# Nanobody substitutions against a polymerase nucleotidyl transferase domain

The target is a polymerase nucleotidyl transferase domain-containing protein from Hyphomicrobiales.

Target sequence: MSGSGRCSPEATTLAQRKRNEATRRTLAADAAVRALRDYARGHGGRYVVFGSYVTGAMRYDSDLDVLVDFPVELTPQAWRFAEDVCAGTAVPLDIHDARTATPAFCERVMSRGLLLP

Starting nanobody, numbered sequentially: QVQLQESGGGLVQAGGSLRLSCAASGIIISNANAAWYRQTPGKQRERIAIIRMTGLTFYVDSVKGRFTISRDDAKNTMYLQMNSLIPEDTAVYYCNLLDYDDDGIPDFWGRGTQVTVSS

Computed backbone of the complex, before any changes:
Amino acid sequence: MSGSGRCSPEATTLAQRKRNEATRRTLAADAAVRALRDYARGHGGRYVVFGSYVTGAMRYDSDLDVLVDFPVELTPQAWRFAEDVCAGTAVPLDIHDARTATPAFCERVMSRGLLLP
Amino acid sequence: QVQLQESGGGLVQAGGSLRLSCAASGIIISNANAAWYRQTPGKQRERIAIIRMTGLTFYVDSVKGRFTISRDDAKNTMYLQMNSLIPEDTAVYYCNLLDYDDDGIPDFWGRGTQVTVSS
């Protein structure tokens, strides 16, 4: 879709561009979350998805919020996998490690988030 | 005006099944993420199943393998199929829709339907 500077019936407005991006992020986030679920199932750990993805409101500027809760020896690979999935789907990633986040943050995220697998 | 109407609750013996329905009006259910919650007296409302607008589903561990969330877009209705029921499943069940627009995300809730599982 082209938003060129010409007077065209196909030009998109700012509001339309924001809605298009919100839709794109929603679909991309679902694909990413599916990949994370499959990875956790196969590799002995857990991702927890939280924030706007869980509350249902992916916006044009929303990130996918992920807590990595894997055994210490498996964390580097799990972290890199989440980064690669989100880079491939072009969804911004806000990523956290359960071992370095505060206990209060982890408890809230674990109790309210989507646990994967 | 958005309205959600739960139905299908009731009394059932342990091991039995129920299918809950949530009929929506004033909103297209497939344009929102939808969920089932349940609540027992004195406890916080618990989200037990989600179906996202894409069809992707999630369940809490306590119901995985026994409950199935689904929707029928033609009827604008969400369902919760509950199998192998146990007394611990006794609760008021609520349907919930999260709808998004530019001004914010209103939560919409049904009035709830009682499920009672007798031993």

All structures and outcomes here are computed predictions, untested by experiment.

## N31I and F58L

Problem: Is this variant predicted to bind more tightly than the starting design?

Solution: No; predicted binding is far weaker, so the start remains the working design. Binder Phe58, in CDR2, packs against target Val33, Leu114 and Leu116, while CDR1 Asn31 makes no steady contact. The variant cannot be placed reliably, leaving its contacts unknown and either substitution suspect.

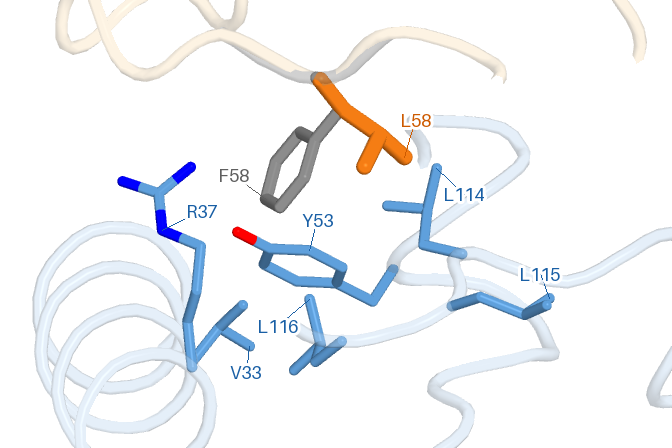
F58L overlaid on the earlier pose, with the old side chain gray, the new orange, and target residues including Val33, Leu114 and Leu116 blue. The close-ups each come from a single predicted structure, whose polar contacts are dashed; the description keeps to bonds found in a majority of the models.

## R52Y, F58I, Y100L and I105V

Problem: Is this variant a weaker or stronger predicted partner?

Solution: Much weaker, with no reliable placement. The working design's CDR2 Arg52 forms a salt bridge with target Asp30, and both packs against and hydrogen-bonds to target Tyr53. Tyrosine lacks the charge for that bridge, a plausible cost. Binder Phe58 also changes, as do CDR3 Tyr100, which touches target Ala57, and Ile105, which has no steady partner.

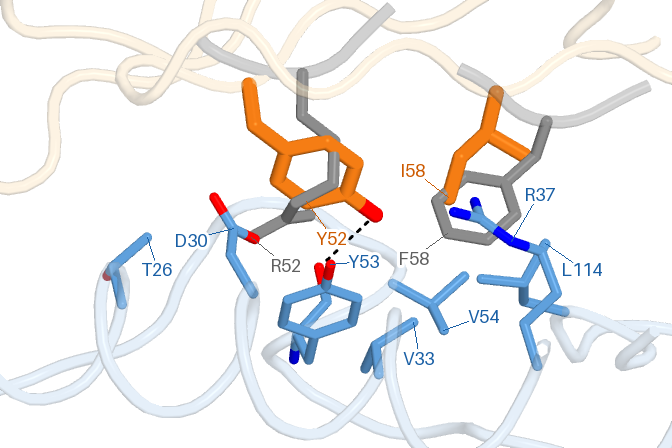
R52Y and F58I near target Asp30, Val33 and Tyr53.

## F58L and D99E

Problem: In the model, does this pair tighten or loosen the complex?

Solution: It loosens it greatly, leaving no dependable pose. Binder Asp99, in CDR3, has no steady contact to lose. F58L recurs, but again in company, so its own effect stays unresolved.

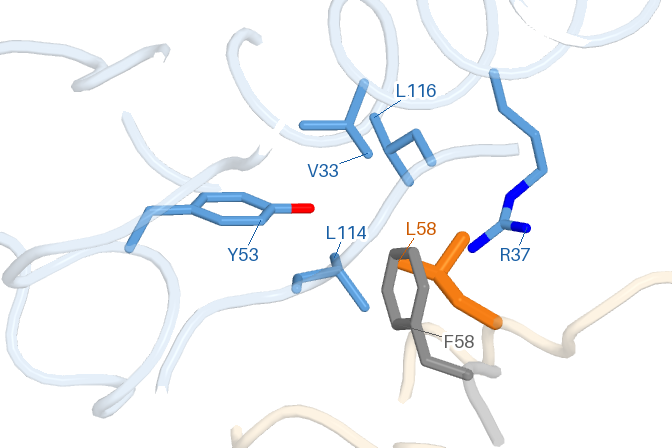
F58L near target Val33, Leu114 and Leu116.

## R52F, F58R, Y100T and I105P

Problem: Is this variant expected to bind more tightly than the working design?

Solution: No; expected binding is far weaker and the pose uncertain. The binder gives up the charge facing target Asp30 and introduces one at a hydrophobic patch. Both changes look unfavorable, although the CDR3 substitutions may contribute.

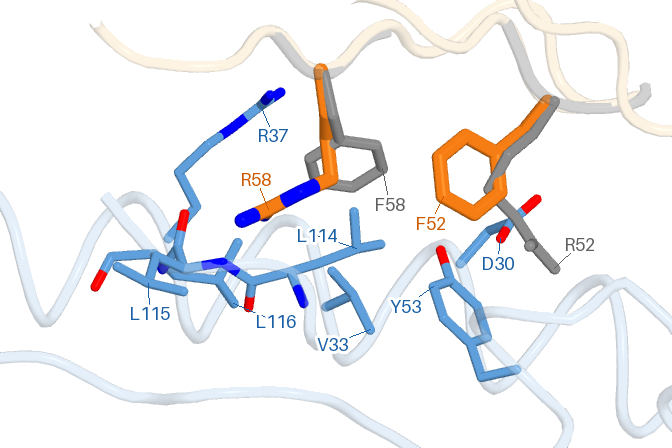
R52F and F58R overlaid on the earlier pose near target Asp30, Tyr53 and Leu114.

## L56Y and F58Y

Problem: Do these tyrosines make a weaker or stronger predicted partner?

Solution: Far weaker, with no credible pose. Binder Leu56, in CDR2, rests against target Asp30. Tyrosine adds bulk there, and at position 58 brings a hydroxyl to nonpolar target side chains; either may fit poorly.

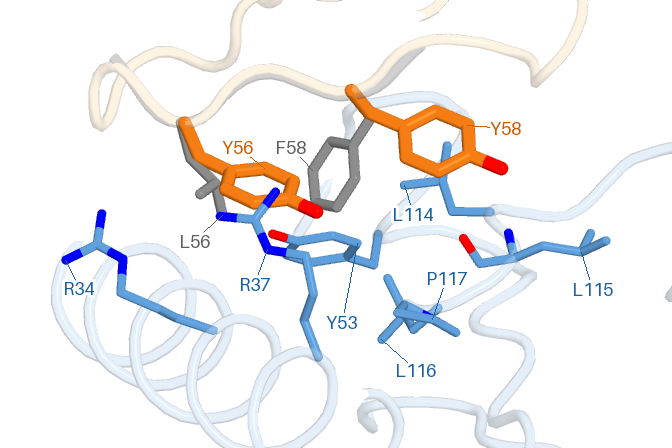
L56Y and F58Y overlaid on the earlier pose near target Arg34, Arg37 and Leu114.

## A34M, R52A, D99P and I105V

Problem: Does this set tighten or loosen the modelled complex?

Solution: It loosens it sharply, and placement becomes unreliable. Of these binder residues, only Arg52 has steady contacts. Alanine cannot replace its salt bridge or side-chain hydrogen bonds, though the other substitutions could also disturb the loops.

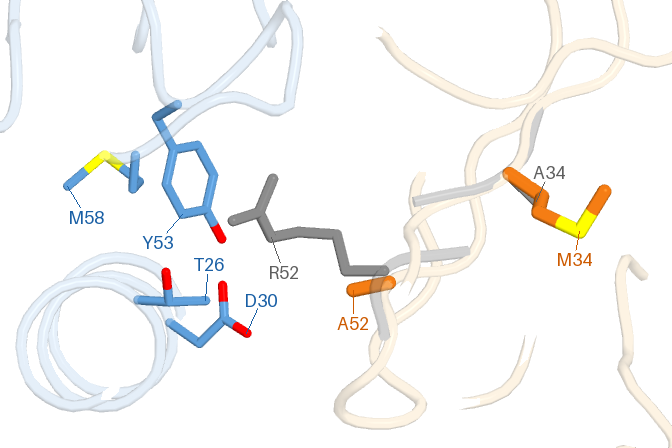
R52A and A34M overlaid on the earlier pose near target Asp30 and Tyr53.

## N33M and T54H

Problem: Is tighter binding predicted for this variant?

Solution: No; predicted binding is much weaker, without a settled pose. Binder Asn33, in CDR1, only grazes target Tyr53 and Gly56. CDR2 Thr54 packs against and hydrogen-bonds to target Asp30, an arrangement the bulkier histidine may not preserve.

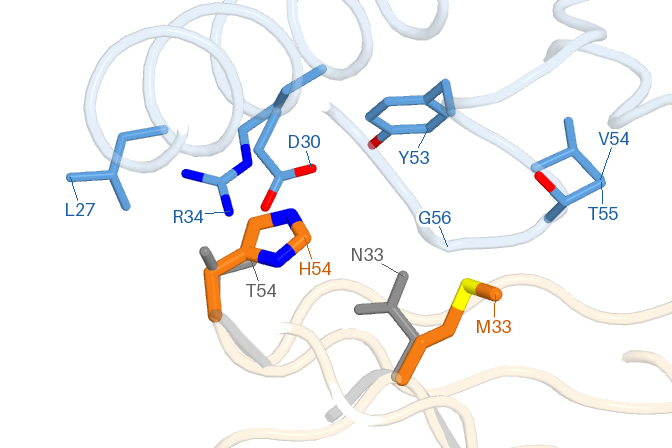
N33M and T54H overlaid on the earlier pose near target Asp30, Tyr53 and Gly56.

## N33E, R52Y, L56K and Y100L

Problem: Is this variant a weaker or stronger predicted partner?

Solution: Much weaker, with its position unresolved. Binder Arg52 again loses its charge, and a lysine replacing Leu56, also beside target Asp30, does not rescue this combination. The individual effects cannot be separated.

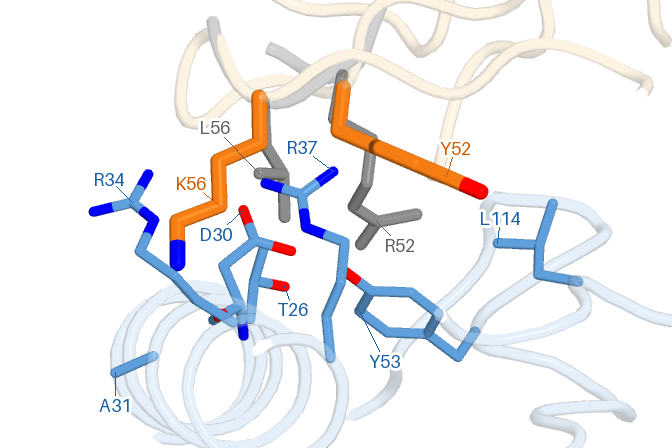
R52Y and L56K overlaid on the earlier pose near target Asp30, Arg34 and Tyr53.

## N33Y and T57S

Problem: In the model, does this pair tighten or loosen the complex?

Solution: It loosens it greatly; no trustworthy pose emerges. Binder Thr57, in CDR2, hydrogen-bonds to target Arg37 through its backbone, which serine retains. Crowding by tyrosine near target Gly56 is therefore a reasonable, unproven explanation.

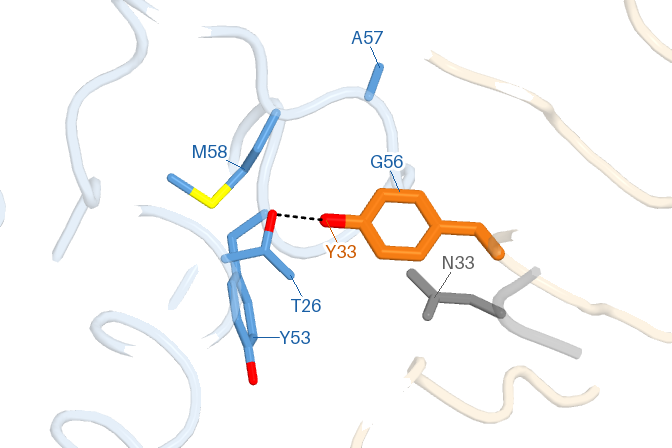
N33Y near target Tyr53 and Gly56.

## F58E and D102E

Problem: Is this variant expected to bind more tightly?

Solution: No; it is expected to bind far more weakly and has no clear pose. Binder Asp102, in CDR3, lacks steady contacts. The likelier cost is a carboxylate replacing Phe58 against the target's hydrophobic patch.

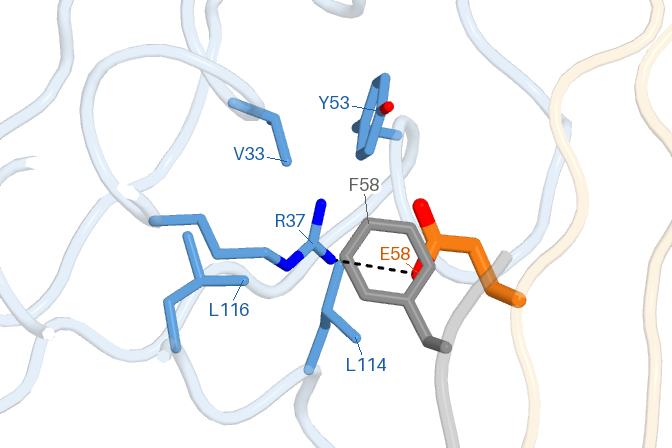
F58E near target Val33, Leu114 and Leu116.

## S30G, N33Q, L98V and I105V

Problem: Is this variant a weaker or stronger predicted partner?

Solution: Stronger, and it becomes the working design. Binder Gln33 hydrogen-bonds to the backbone of target Val54 and packs against Gly56, suggesting that the longer amide reaches where asparagine cannot. CDR3 Val98 contacts target Gly56, whereas Leu98 touched Thr55. Binder positions 30 and 105 still lack steady contacts, and Arg52 loses one hydrogen bond to target Tyr53. The gain belongs to the combination.

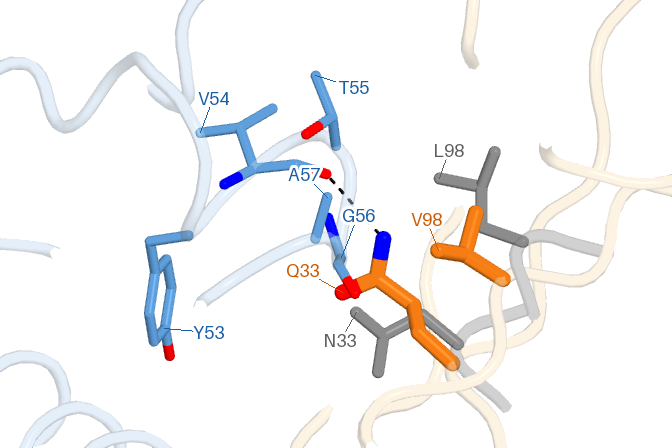
N33Q and L98V near target Val54, Thr55 and Gly56.

## R52N and D101Y

Problem: Does this pair tighten or loosen the modelled complex?

Solution: It loosens it greatly, with no dependable placement. Binder Asp101, in CDR3, has no steady partner. Asparagine at 52 can hydrogen-bond but is short and neutral, suggesting that polarity alone cannot serve target Asp30.

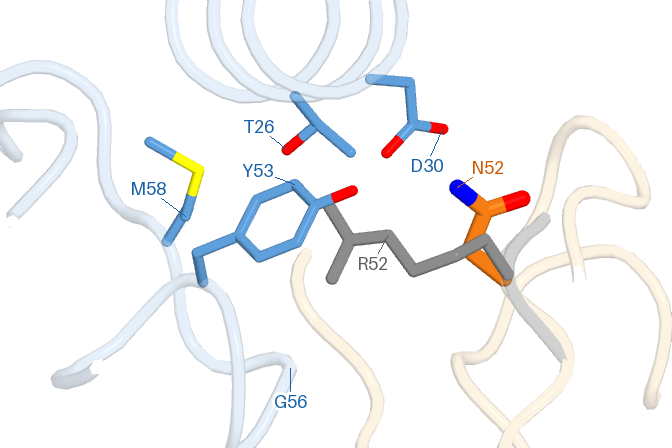
R52N overlaid on the earlier pose near target Asp30 and Tyr53.

## Q33N, F58Y, V98L and D101G

Problem: Is tighter binding predicted than for the working design?

Solution: No; predicted binding is far weaker and the pose uncertain. Two reversions replace the binder residues packing on target Gly56, including hydrogen-bonding Gln33. Tyrosine also adds a hydroxyl where binder Phe58 meets target Val33, Tyr53, Leu114 and Leu116. No single cause is isolated.

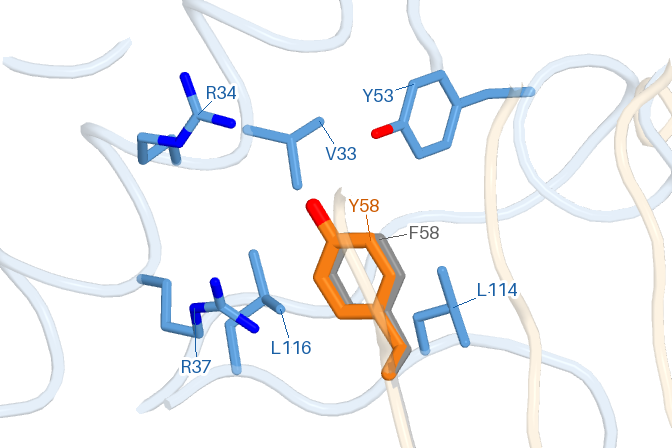
F58Y overlaid on the earlier pose near target Val33, Tyr53 and Leu114.

## R52G and D101G

Problem: Do these glycines make a weaker or stronger predicted partner?

Solution: Much weaker, without a reliable pose. Removing the binder's Arg52 side chain eliminates its means of engaging target Asp30 and Tyr53. Added loop flexibility may compound the loss.

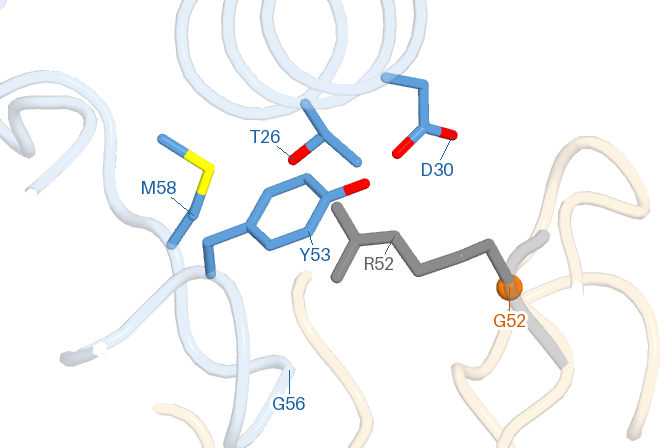
R52G overlaid on the earlier pose near target Asp30 and Tyr53.

## L56I, V98A, Y100K and D103T

Problem: In the model, does this set tighten or loosen the complex?

Solution: It loosens it, so the working design stays. Binder Ile56 packs against target Arg34 and Arg37 instead of Asp30, while Ala98 still meets Gly56. Binder Tyr100 packed against target Thr26 and Gly56; lysine only brushes that area. Thr103 loses a faint contact with target Arg59.

Binder Thr54 gains a backbone hydrogen bond to target Arg34, but framework Arg47 and Lys64 lose theirs to the backbones of target Gly113 and Pro117. These losses may contribute.

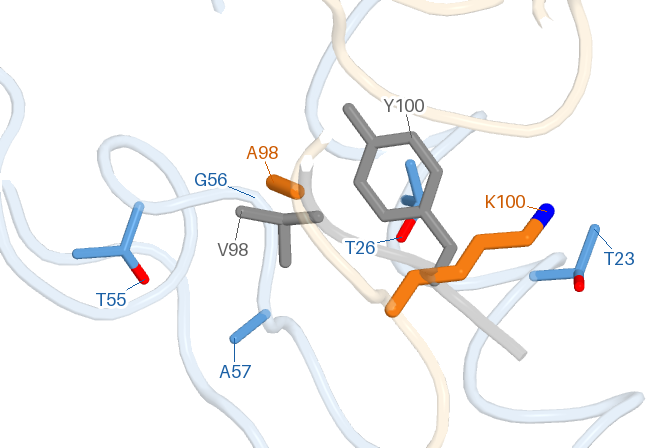
V98A and Y100K near target Thr23, Thr26 and Gly56.

## F58L and Y100A

Problem: Is this variant predicted to bind more tightly than the working design?

Solution: Yes, far more tightly in the model, and it becomes the working design. Binder Leu58 keeps target Leu114 and Leu116 but leaves Val33 and Tyr53, while Ala100 merely grazes Gly56. Binder Arg47 and Ile50 now pack against target Val54, and Thr54 gains a backbone hydrogen bond to target Arg34. The binder loses its Arg47 bond to target Gly113, Thr57 bond to Arg37 and Leu56 packing on Asp30.

Smaller side chains may let the binder settle differently, though the contacts do not fully explain the gain. F58L appears in two much poorer variants, so its value may depend on the accompanying residues.

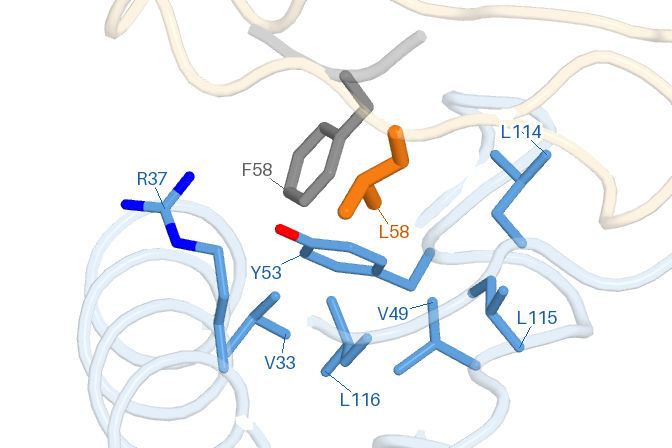
F58L near target Val33, Tyr53, Leu114 and Leu116.

## The resulting design

The best design carries S30G, N33Q, F58L, L98V, Y100A and I105V. Its interface is confidently modelled, and its predicted binding far exceeds the start's.

Final sequence: QVQLQESGGGLVQAGGSLRLSCAASGIIIGNAQAAWYRQTPGKQRERIAIIRMTGLTLYVDSVKGRFTISRDDAKNTMYLQMNSLIPEDTAVYYCNLVDADDDGVPDFWGRGTQVTVSS

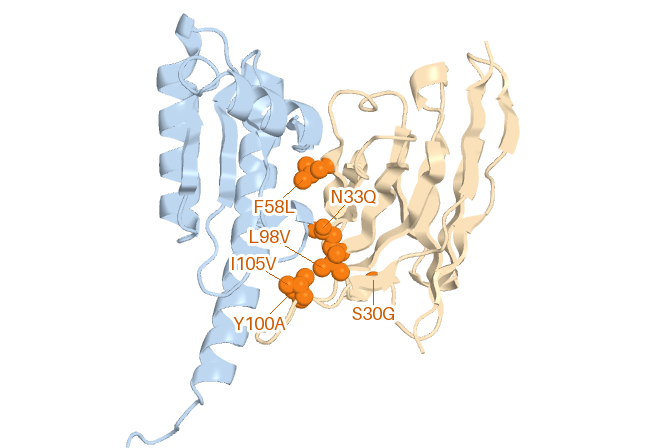
The final complex, with target pale blue, binder pale orange and substituted side chains as orange spheres.

## What the target favors

The predictions favor a long, positive side chain, Arg52, facing the target's helical Asp30 and Tyr53, supported by small, polar Thr54 bonding to Asp30 and Arg34. Every variant replacing Arg52 fares far worse, although each carries other substitutions.

Target strand residues Leu114 and Leu116 favor a nonpolar partner at binder position 58: phenylalanine, or leucine in the final combination. Alongside, binder Tyr59 pairs backbones with target Leu115, Asp61 forms a salt bridge with Arg46, and Arg47 and Lys64 bond to the backbones of Arg112 and Pro117.

Around target Val54 to Ala57, the model favors a neutral amide at binder position 33 and compact nonpolar residues at 98, 100 and 105, selected in combination. Binder Asp102 adds contacts with target Lys18, Arg19 and Arg59.

The predictions argue against losing the charge at binder position 52, putting charges or hydroxyls at 58, and, more tentatively, bulky rings at 33, 54 or 56.